The target was the WSC domain of the xylosyltransferase sqv-6 from Caenorhabditis briggsae. Its site consisted mostly of loops, with aromatic side chains set among polar and charged ones, and the binder was an antibody Fv.

Target sequence: IDQRIGCFLDKKDARVLKEFEYKFPQSNSKSTCRKNCYKAGFLYYGLEFGLECFCGNDVANATEIDSGECRNYKCPGAEDEFCGGFNAVEIFRTD

Starting design: VH: QVQLVQSGAEVKKPGASVKVSCKAFGYNFNAFPIHWVRQAPGQGLEWVGWIFRDPDDTNYAQKFQGRVTMTRDTSISTAYMELSRLRSDDTAVYYCARLSPNENNEDIWGQGTMVTVSS VL: DIQMTQSPSSVSASVGDRVTIACRASESVNGVLNWYQQRPGKAPQLLIYAANRLESGVPSRFSGSGSGTDFTLTINSLQPEDFATYYCQQYNGRSYTFGGGTKLEIK

Computed backbone of the complex, before any changes:
């Protein structure tokens, strides 16, 4: 169901998924972010800081970090899911 | 029990520096940034900045750039804010906080530290 | 930095009244706007997040609304314990900004 790529370091000045960003302060979740990035034509989606959703087509040269770093903020749209960490994006395929 | 506990009140002269500490309890300190917010007597809240990972991962409000330095010591779960070249209008209560983006993540505030700058 | 303007700076009202506080951002904040309540001598407490979502334990007489640059906090049927200062606050991905505050006085 979820095609997880990993948890990656992600700073504002060096985003891994840099093609588009949604902020879903009320509804962010794996499904919300996946649906929007997929509909917009992107290969990957990424969850960060609870409410941030990033879309992109390239994860090359990303620095992978411990998976626990992406489990620090619950998703506002799904209380049983995590939506990344501070400066930590969890990336999945959209398809 | 999750909480942030700050160092005690400080009285300083103009031109001096002050360093306020903020010790975290009951959560994974290293996973979240610490914010500093100040409030002058009778005035509103003013965001000073945050620190995440030492020392290169900080963000300061423009007003404080060049005068504030935030650091942390992960081994004792403690964050620090140092403000230099103090002036009388730096007199304020300084709060540390872990700020939440939504309900599912708890907002935690320290008790505040009064810093008084007087000649 | 985004500027946040609150109005009014203070308001006097009676128990049972309906009070509305406005907050305007200098640019769109994408609904990432919070309201804090601060009682005298206490640290601020989160009241409303994401413009219109109540924090756990907040009475239903509080509500938030707005989008883009214009936001409001409404208190229906004001109670004695609502005597406090209220701040809007925004988050733009790295930086936080508070409004100037609105002091609510019961009279």

Every structure and binding effect described here was predicted by computer, not measured. Antibody residues carry H: or L: for the heavy or light chain and are numbered sequentially along each, while target residues have no prefix.

At the start, the heavy chain reached E69, the stretch from N72 to C75, and F86 and N87. The light chain met K12, P25, Q26 and E52, and both chains touched F49. Each design was built on the best one so far, called the template.

## Design 1

H:P33→Y/H:R53→F put aromatic rings in place of a CDR-H1 proline that lay against F86 and a CDR-H2 arginine that formed a salt bridge with E69. The design underperformed the template badly in silico and was dropped. No reliable pose emerged, so the cause remained uncertain. Phenylalanine could not have kept the salt bridge, and tyrosine may have crowded F86.

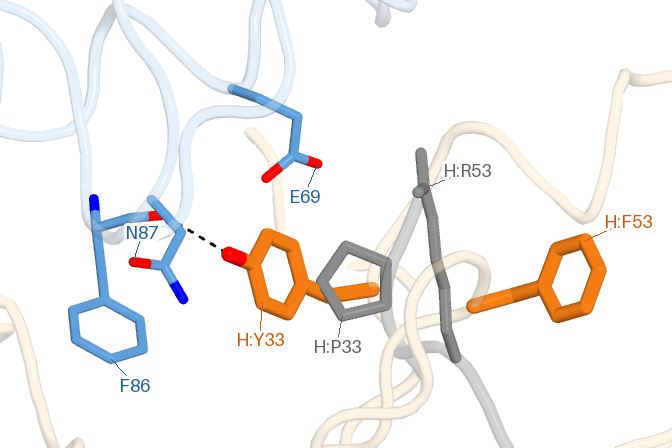
H:P33→Y/H:R53→F near E69, F86 and N87, with the old binder overlaid on the new pose, old side chains gray, new ones orange and target residues blue. These views use one predicted model apiece and draw its polar contacts as dashes; the text goes by what most predictions agree on, which may be fewer bonds.

## Design 2

In CDR-L3, L:R94→Y replaced an arginine that rested against K12. This design outperformed the template in silico and took its place. The tyrosine still lay against K12, so the likely gain was electrostatic: a ring can cover the aliphatic part of a lysine without bringing a second positive charge close.

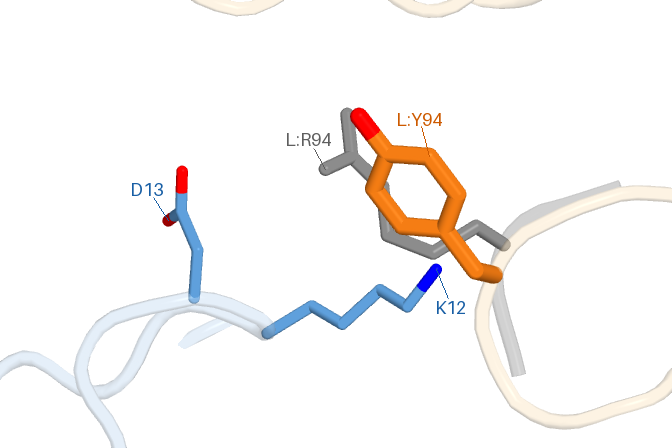
L:R94→Y beside K12 and D13.

## Design 3

H:N102→T/L:G31→S/L:G93→D changed three residues that only grazed the target. H:N102 in CDR-H3 was near P25, K74 and P76, L:G31 in CDR-L1 near K23, and L:G93 in CDR-L3 near R15, K23 and E52. Together the replacements outperformed the template in silico, and all were kept.

H:T102 settled against G50 and P76 and hydrogen-bonded to the K74 backbone, while both new light-chain residues stayed marginal. Nearby, L:N92 gained hydrogen bonds to K23, and L:Y91 picked up the L51 contact that H:P101 lost. The compact, branched threonine plausibly fitted better, but its share could not be separated from the light-chain changes.

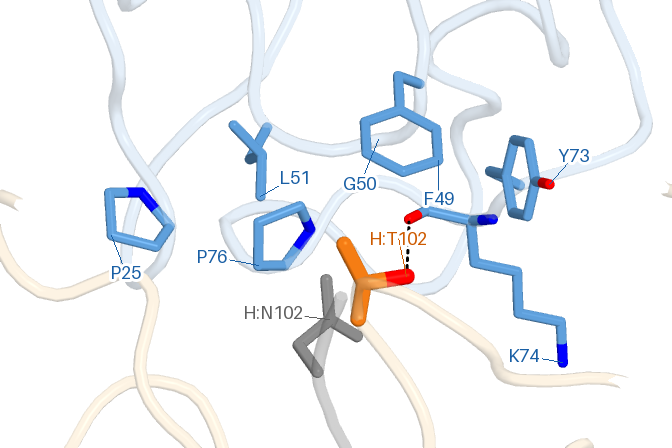
H:N102→T among P25, G50, K74, P76 and neighbouring target residues.

## Design 4

H:N105→D put a charge on a CDR-H3 residue that had initially touched Y73 and K74 but had no stable contact in this template. In silico the result was a tie, and the template stayed. The aspartate leaned on Y73 while L:R53 lost its packing against Q26, small changes that may have cancelled out.

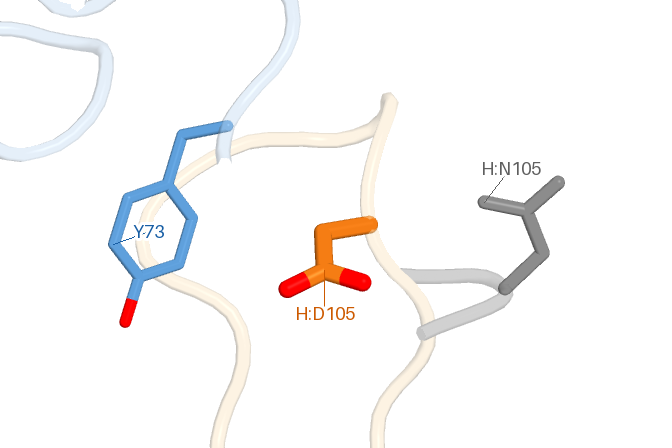
H:N105→D beside Y73, with the old binder overlaid on the new pose.

## Design 5

H:F32→Y/H:D57→N altered a CDR-H1 ring lying against N72 and Y73 and a CDR-H2 aspartate hydrogen-bonded to N87. The pair slightly outperformed the template in silico and was carried forward. H:Y32 kept the packing and added a hydrogen bond to the N72 backbone, H:N57 preserved the bond to N87, and H:F52 regained contact with N87. The added hydroxyl offered a plausible explanation, though neither replacement was tried alone.

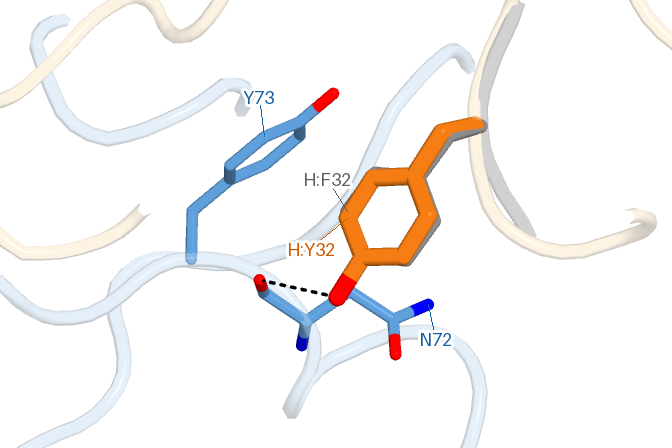
H:F32→Y beside N72 and Y73.

## Design 6

The next design was H:N105→D/L:R53→K/L:S95→T. By now H:N105 touched Y73 again, L:R53 in CDR-L2 lay along Q26 and hydrogen-bonded to its backbone, and L:S95 in CDR-L3 had no lasting contact. The combination underperformed in silico and was set aside.

The aspartate only skimmed the target, and the lysine kept the Q26 packing without the hydrogen bond. H:F52 lost N87, and L:N92 lost its backbone bond to K23. L:D93 gained contact with K12 and a salt bridge to K23 but came close to the like-charged E21, which may have offset those gains.

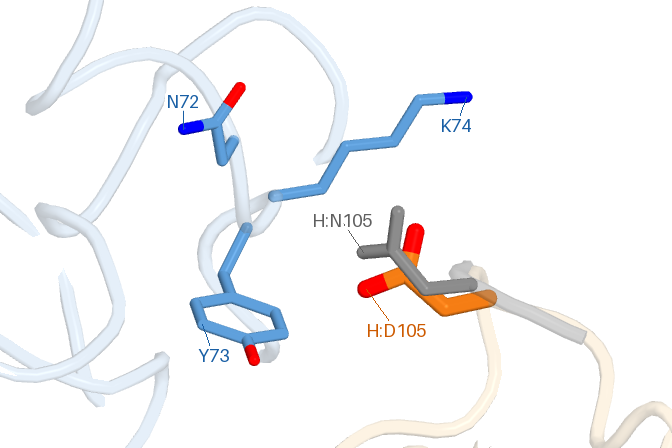
H:N105→D near N72, Y73 and K74.

## Design 7

H:E103→G/H:N105→D/L:R53→K revisited the Y73 and Q26 contacts and also removed a CDR-H3 glutamate with no consistent target partner. It performed on a par with the template in silico and was not adopted. H:D105 hydrogen-bonded to the K74 backbone, L:K53 kept only the Q26 packing, and the glycine found no partner either. One backbone bond may have compensated for the other.

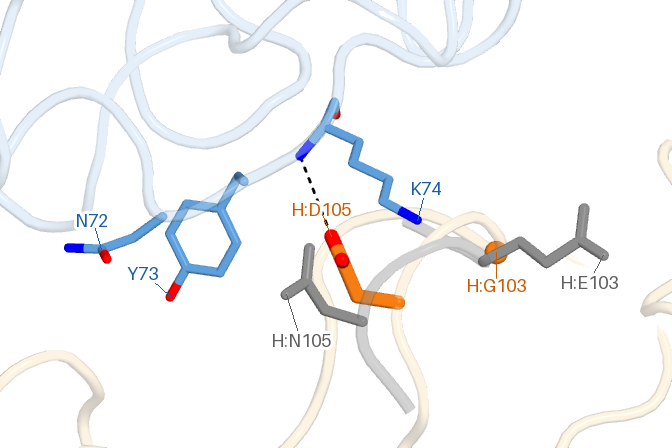
H:E103→G/H:N105→D with N72, Y73 and K74.

## Design 8

H:N105→D returned alone, this time in a template where the asparagine rested on Y73. Performance in silico was essentially unchanged, so the asparagine remained. The aspartate merely brushed N72, Y73 and K74, while neighbouring H:N104 gained a hydrogen bond to the K74 backbone. The loop seemed able to trade one minor contact for another.

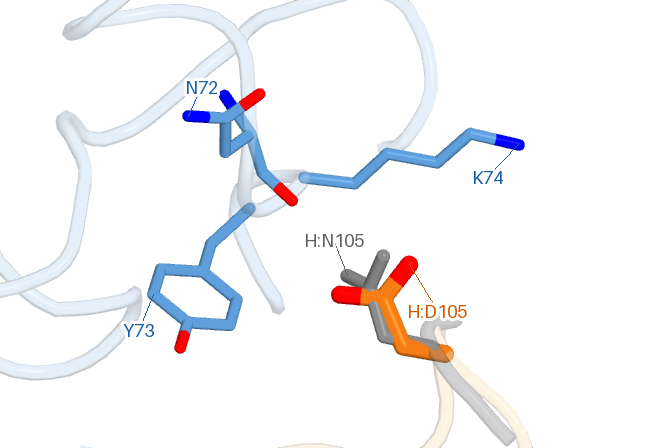
H:N105→D alongside N72, Y73 and K74.

## Design 9

H:N105→D/L:R53→K changed the residues touching Y73 and Q26 without a third replacement. The design roughly matched the template in silico and was not kept. Again the aspartate made only glancing contact and the lysine lacked the bond to the Q26 backbone. Since design 6 differed only by L:S95→T, that threonine was the likely liability there, perhaps because its branching disturbed CDR-L3.

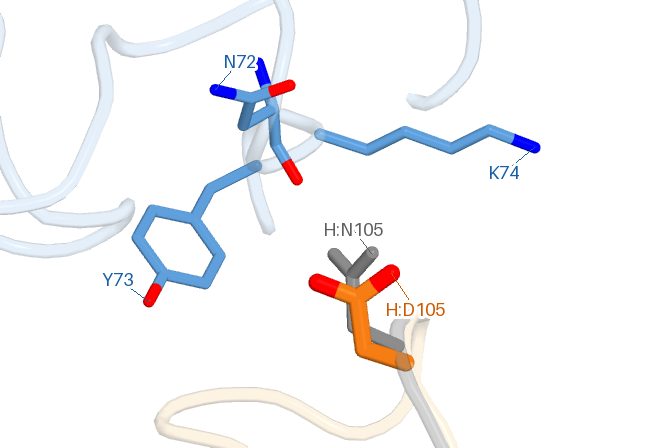
H:N105→D shown with N72, Y73 and K74.

## Design 10

H:F52→N exchanged a CDR-H2 ring that covered F86 and N87 for a small amide. In silico it underperformed by a wide margin, and the phenylalanine stayed. The complex could no longer be modelled with confidence. As a lone replacement, it pointed directly to this position, where asparagine probably offered too little nonpolar surface to bury F86.

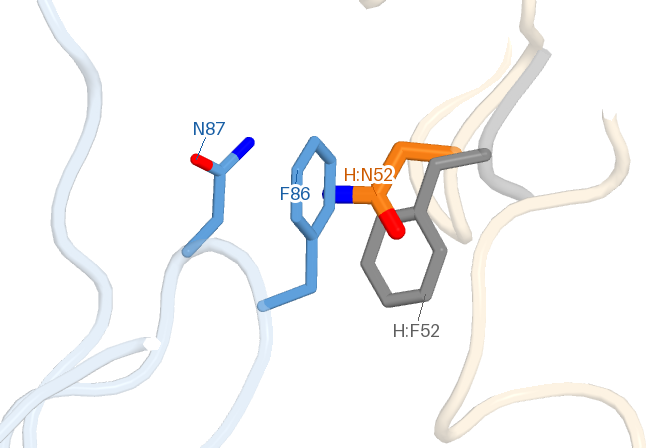
H:F52→N near F86 and N87.

## Design 11

H:Y32→S/H:P101→M/H:T102→D replaced the tyrosine on N72 and Y73, the CDR-H3 proline on F49 and Y73, and the threonine on G50 and P76. The design severely underperformed in silico and was discarded. Without a trustworthy pose, blame could not be assigned. Losing the ring, loosening the loop and placing a carboxylate against a nonpolar surface could each have contributed.

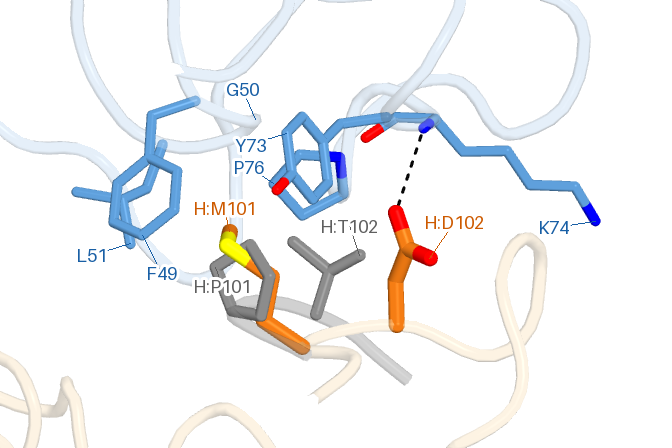
H:P101→M/H:T102→D with F49, G50, L51, Y73, K74 and P76.

## Design 12

L:A50→H enlarged a CDR-L2 residue that sat against P25 and Q26 and hydrogen-bonded to Q26 through its own backbone. It underperformed the template in silico, and alanine was retained. The histidine kept that bond and added one to the P25 backbone, but no longer packed against Q26.

Although H:N104 and L:R53 gained contacts, H:Y32 lost its bond to N72, H:T102 left P76 and H:N105 left Y73. The extra bulk probably shifted how the Fv sat, at the heavy chain's expense.

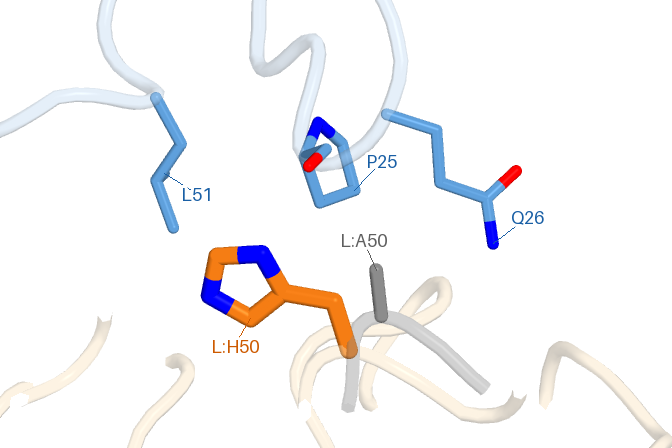
L:A50→H beside P25, Q26 and L51.

## Design 13

L:N52→Q lengthened a CDR-L2 amide that hydrogen-bonded to Q26. The design drew level with the template in silico and did not replace it. Glutamine kept the bond and added packing against Q26, while L:R53 reached the P76 backbone. The contacts did not explain why these additions brought no gain.

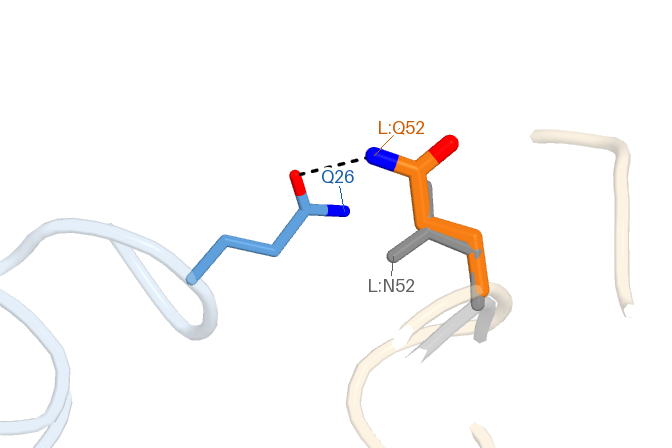
L:N52→Q beside Q26.

## Design 14

H:P33→W/H:R53→Y/L:S31→F placed large rings at the proline against F86, the arginine paired with E69, and a serine at the fringe of P25 and Q26. This design heavily underperformed in silico, leaving the template unchanged. No dependable pose was found. As in design 1, crowding at H:33 and loss of the salt bridge were plausible causes, but they were never separated, and L:F31 may have added to the damage.

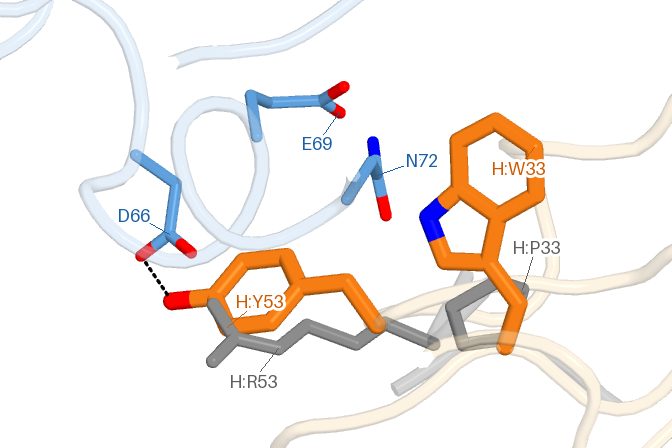
H:P33→W/H:R53→Y with D66, E69 and N72, the old binder overlaid on the new pose.

## What the predictions favored

Design 5 was the best overall. It carried H:F32→Y/H:D57→N/H:N102→T/L:G31→S/L:G93→D/L:R94→Y, far outperformed the starting design in silico, and had a confidently predicted interface.

Final design: VH: QVQLVQSGAEVKKPGASVKVSCKAFGYNFNAYPIHWVRQAPGQGLEWVGWIFRDPDNTNYAQKFQGRVTMTRDTSISTAYMELSRLRSDDTAVYYCARLSPTENNEDIWGQGTMVTVSS VL: DIQMTQSPSSVSASVGDRVTIACRASESVNSVLNWYQQRPGKAPQLLIYAANRLESGVPSRFSGSGSGTDFTLTINSLQPEDFATYYCQQYNDYSYTFGGGTKLEIK

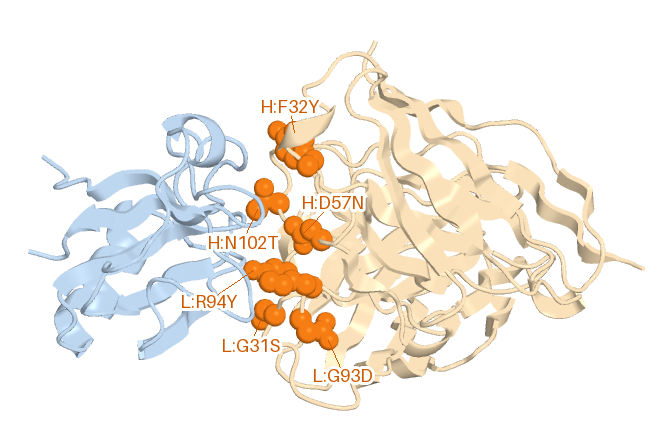
The final complex, with the target pale blue, the binder pale orange and side chains that differ from the start as orange spheres.

The predictions favored nonpolar packing around the target's aromatic residues. F86 was covered by H:P33, H:W50 and H:F52, with the clearest evidence for a ring at H:52. H:Y32 and H:P101 met Y73, and H:P101 and L:Y91 met F49. Around these, the best design placed a compact threonine at H:102 against G50 and P76, an arginine at H:53 opposite E69, and amides at H:57 and L:92 bonded to N87 and K23.

On the light chain, the predictions preferred a small residue at L:50 and tyrosine over arginine at L:94. In the final model, that tyrosine lay against K12, F49 and E52 and hydrogen-bonded to R15 and E52. Conservative replacements at H:105, L:52 and L:53 were tolerated without benefit.

The predictions argued against a small polar residue at H:52, bulk at L:50 and probably threonine at L:95. They also disfavored placing aromatics at both H:33 and H:53, or giving up H:Y32, H:P101 and H:T102 together.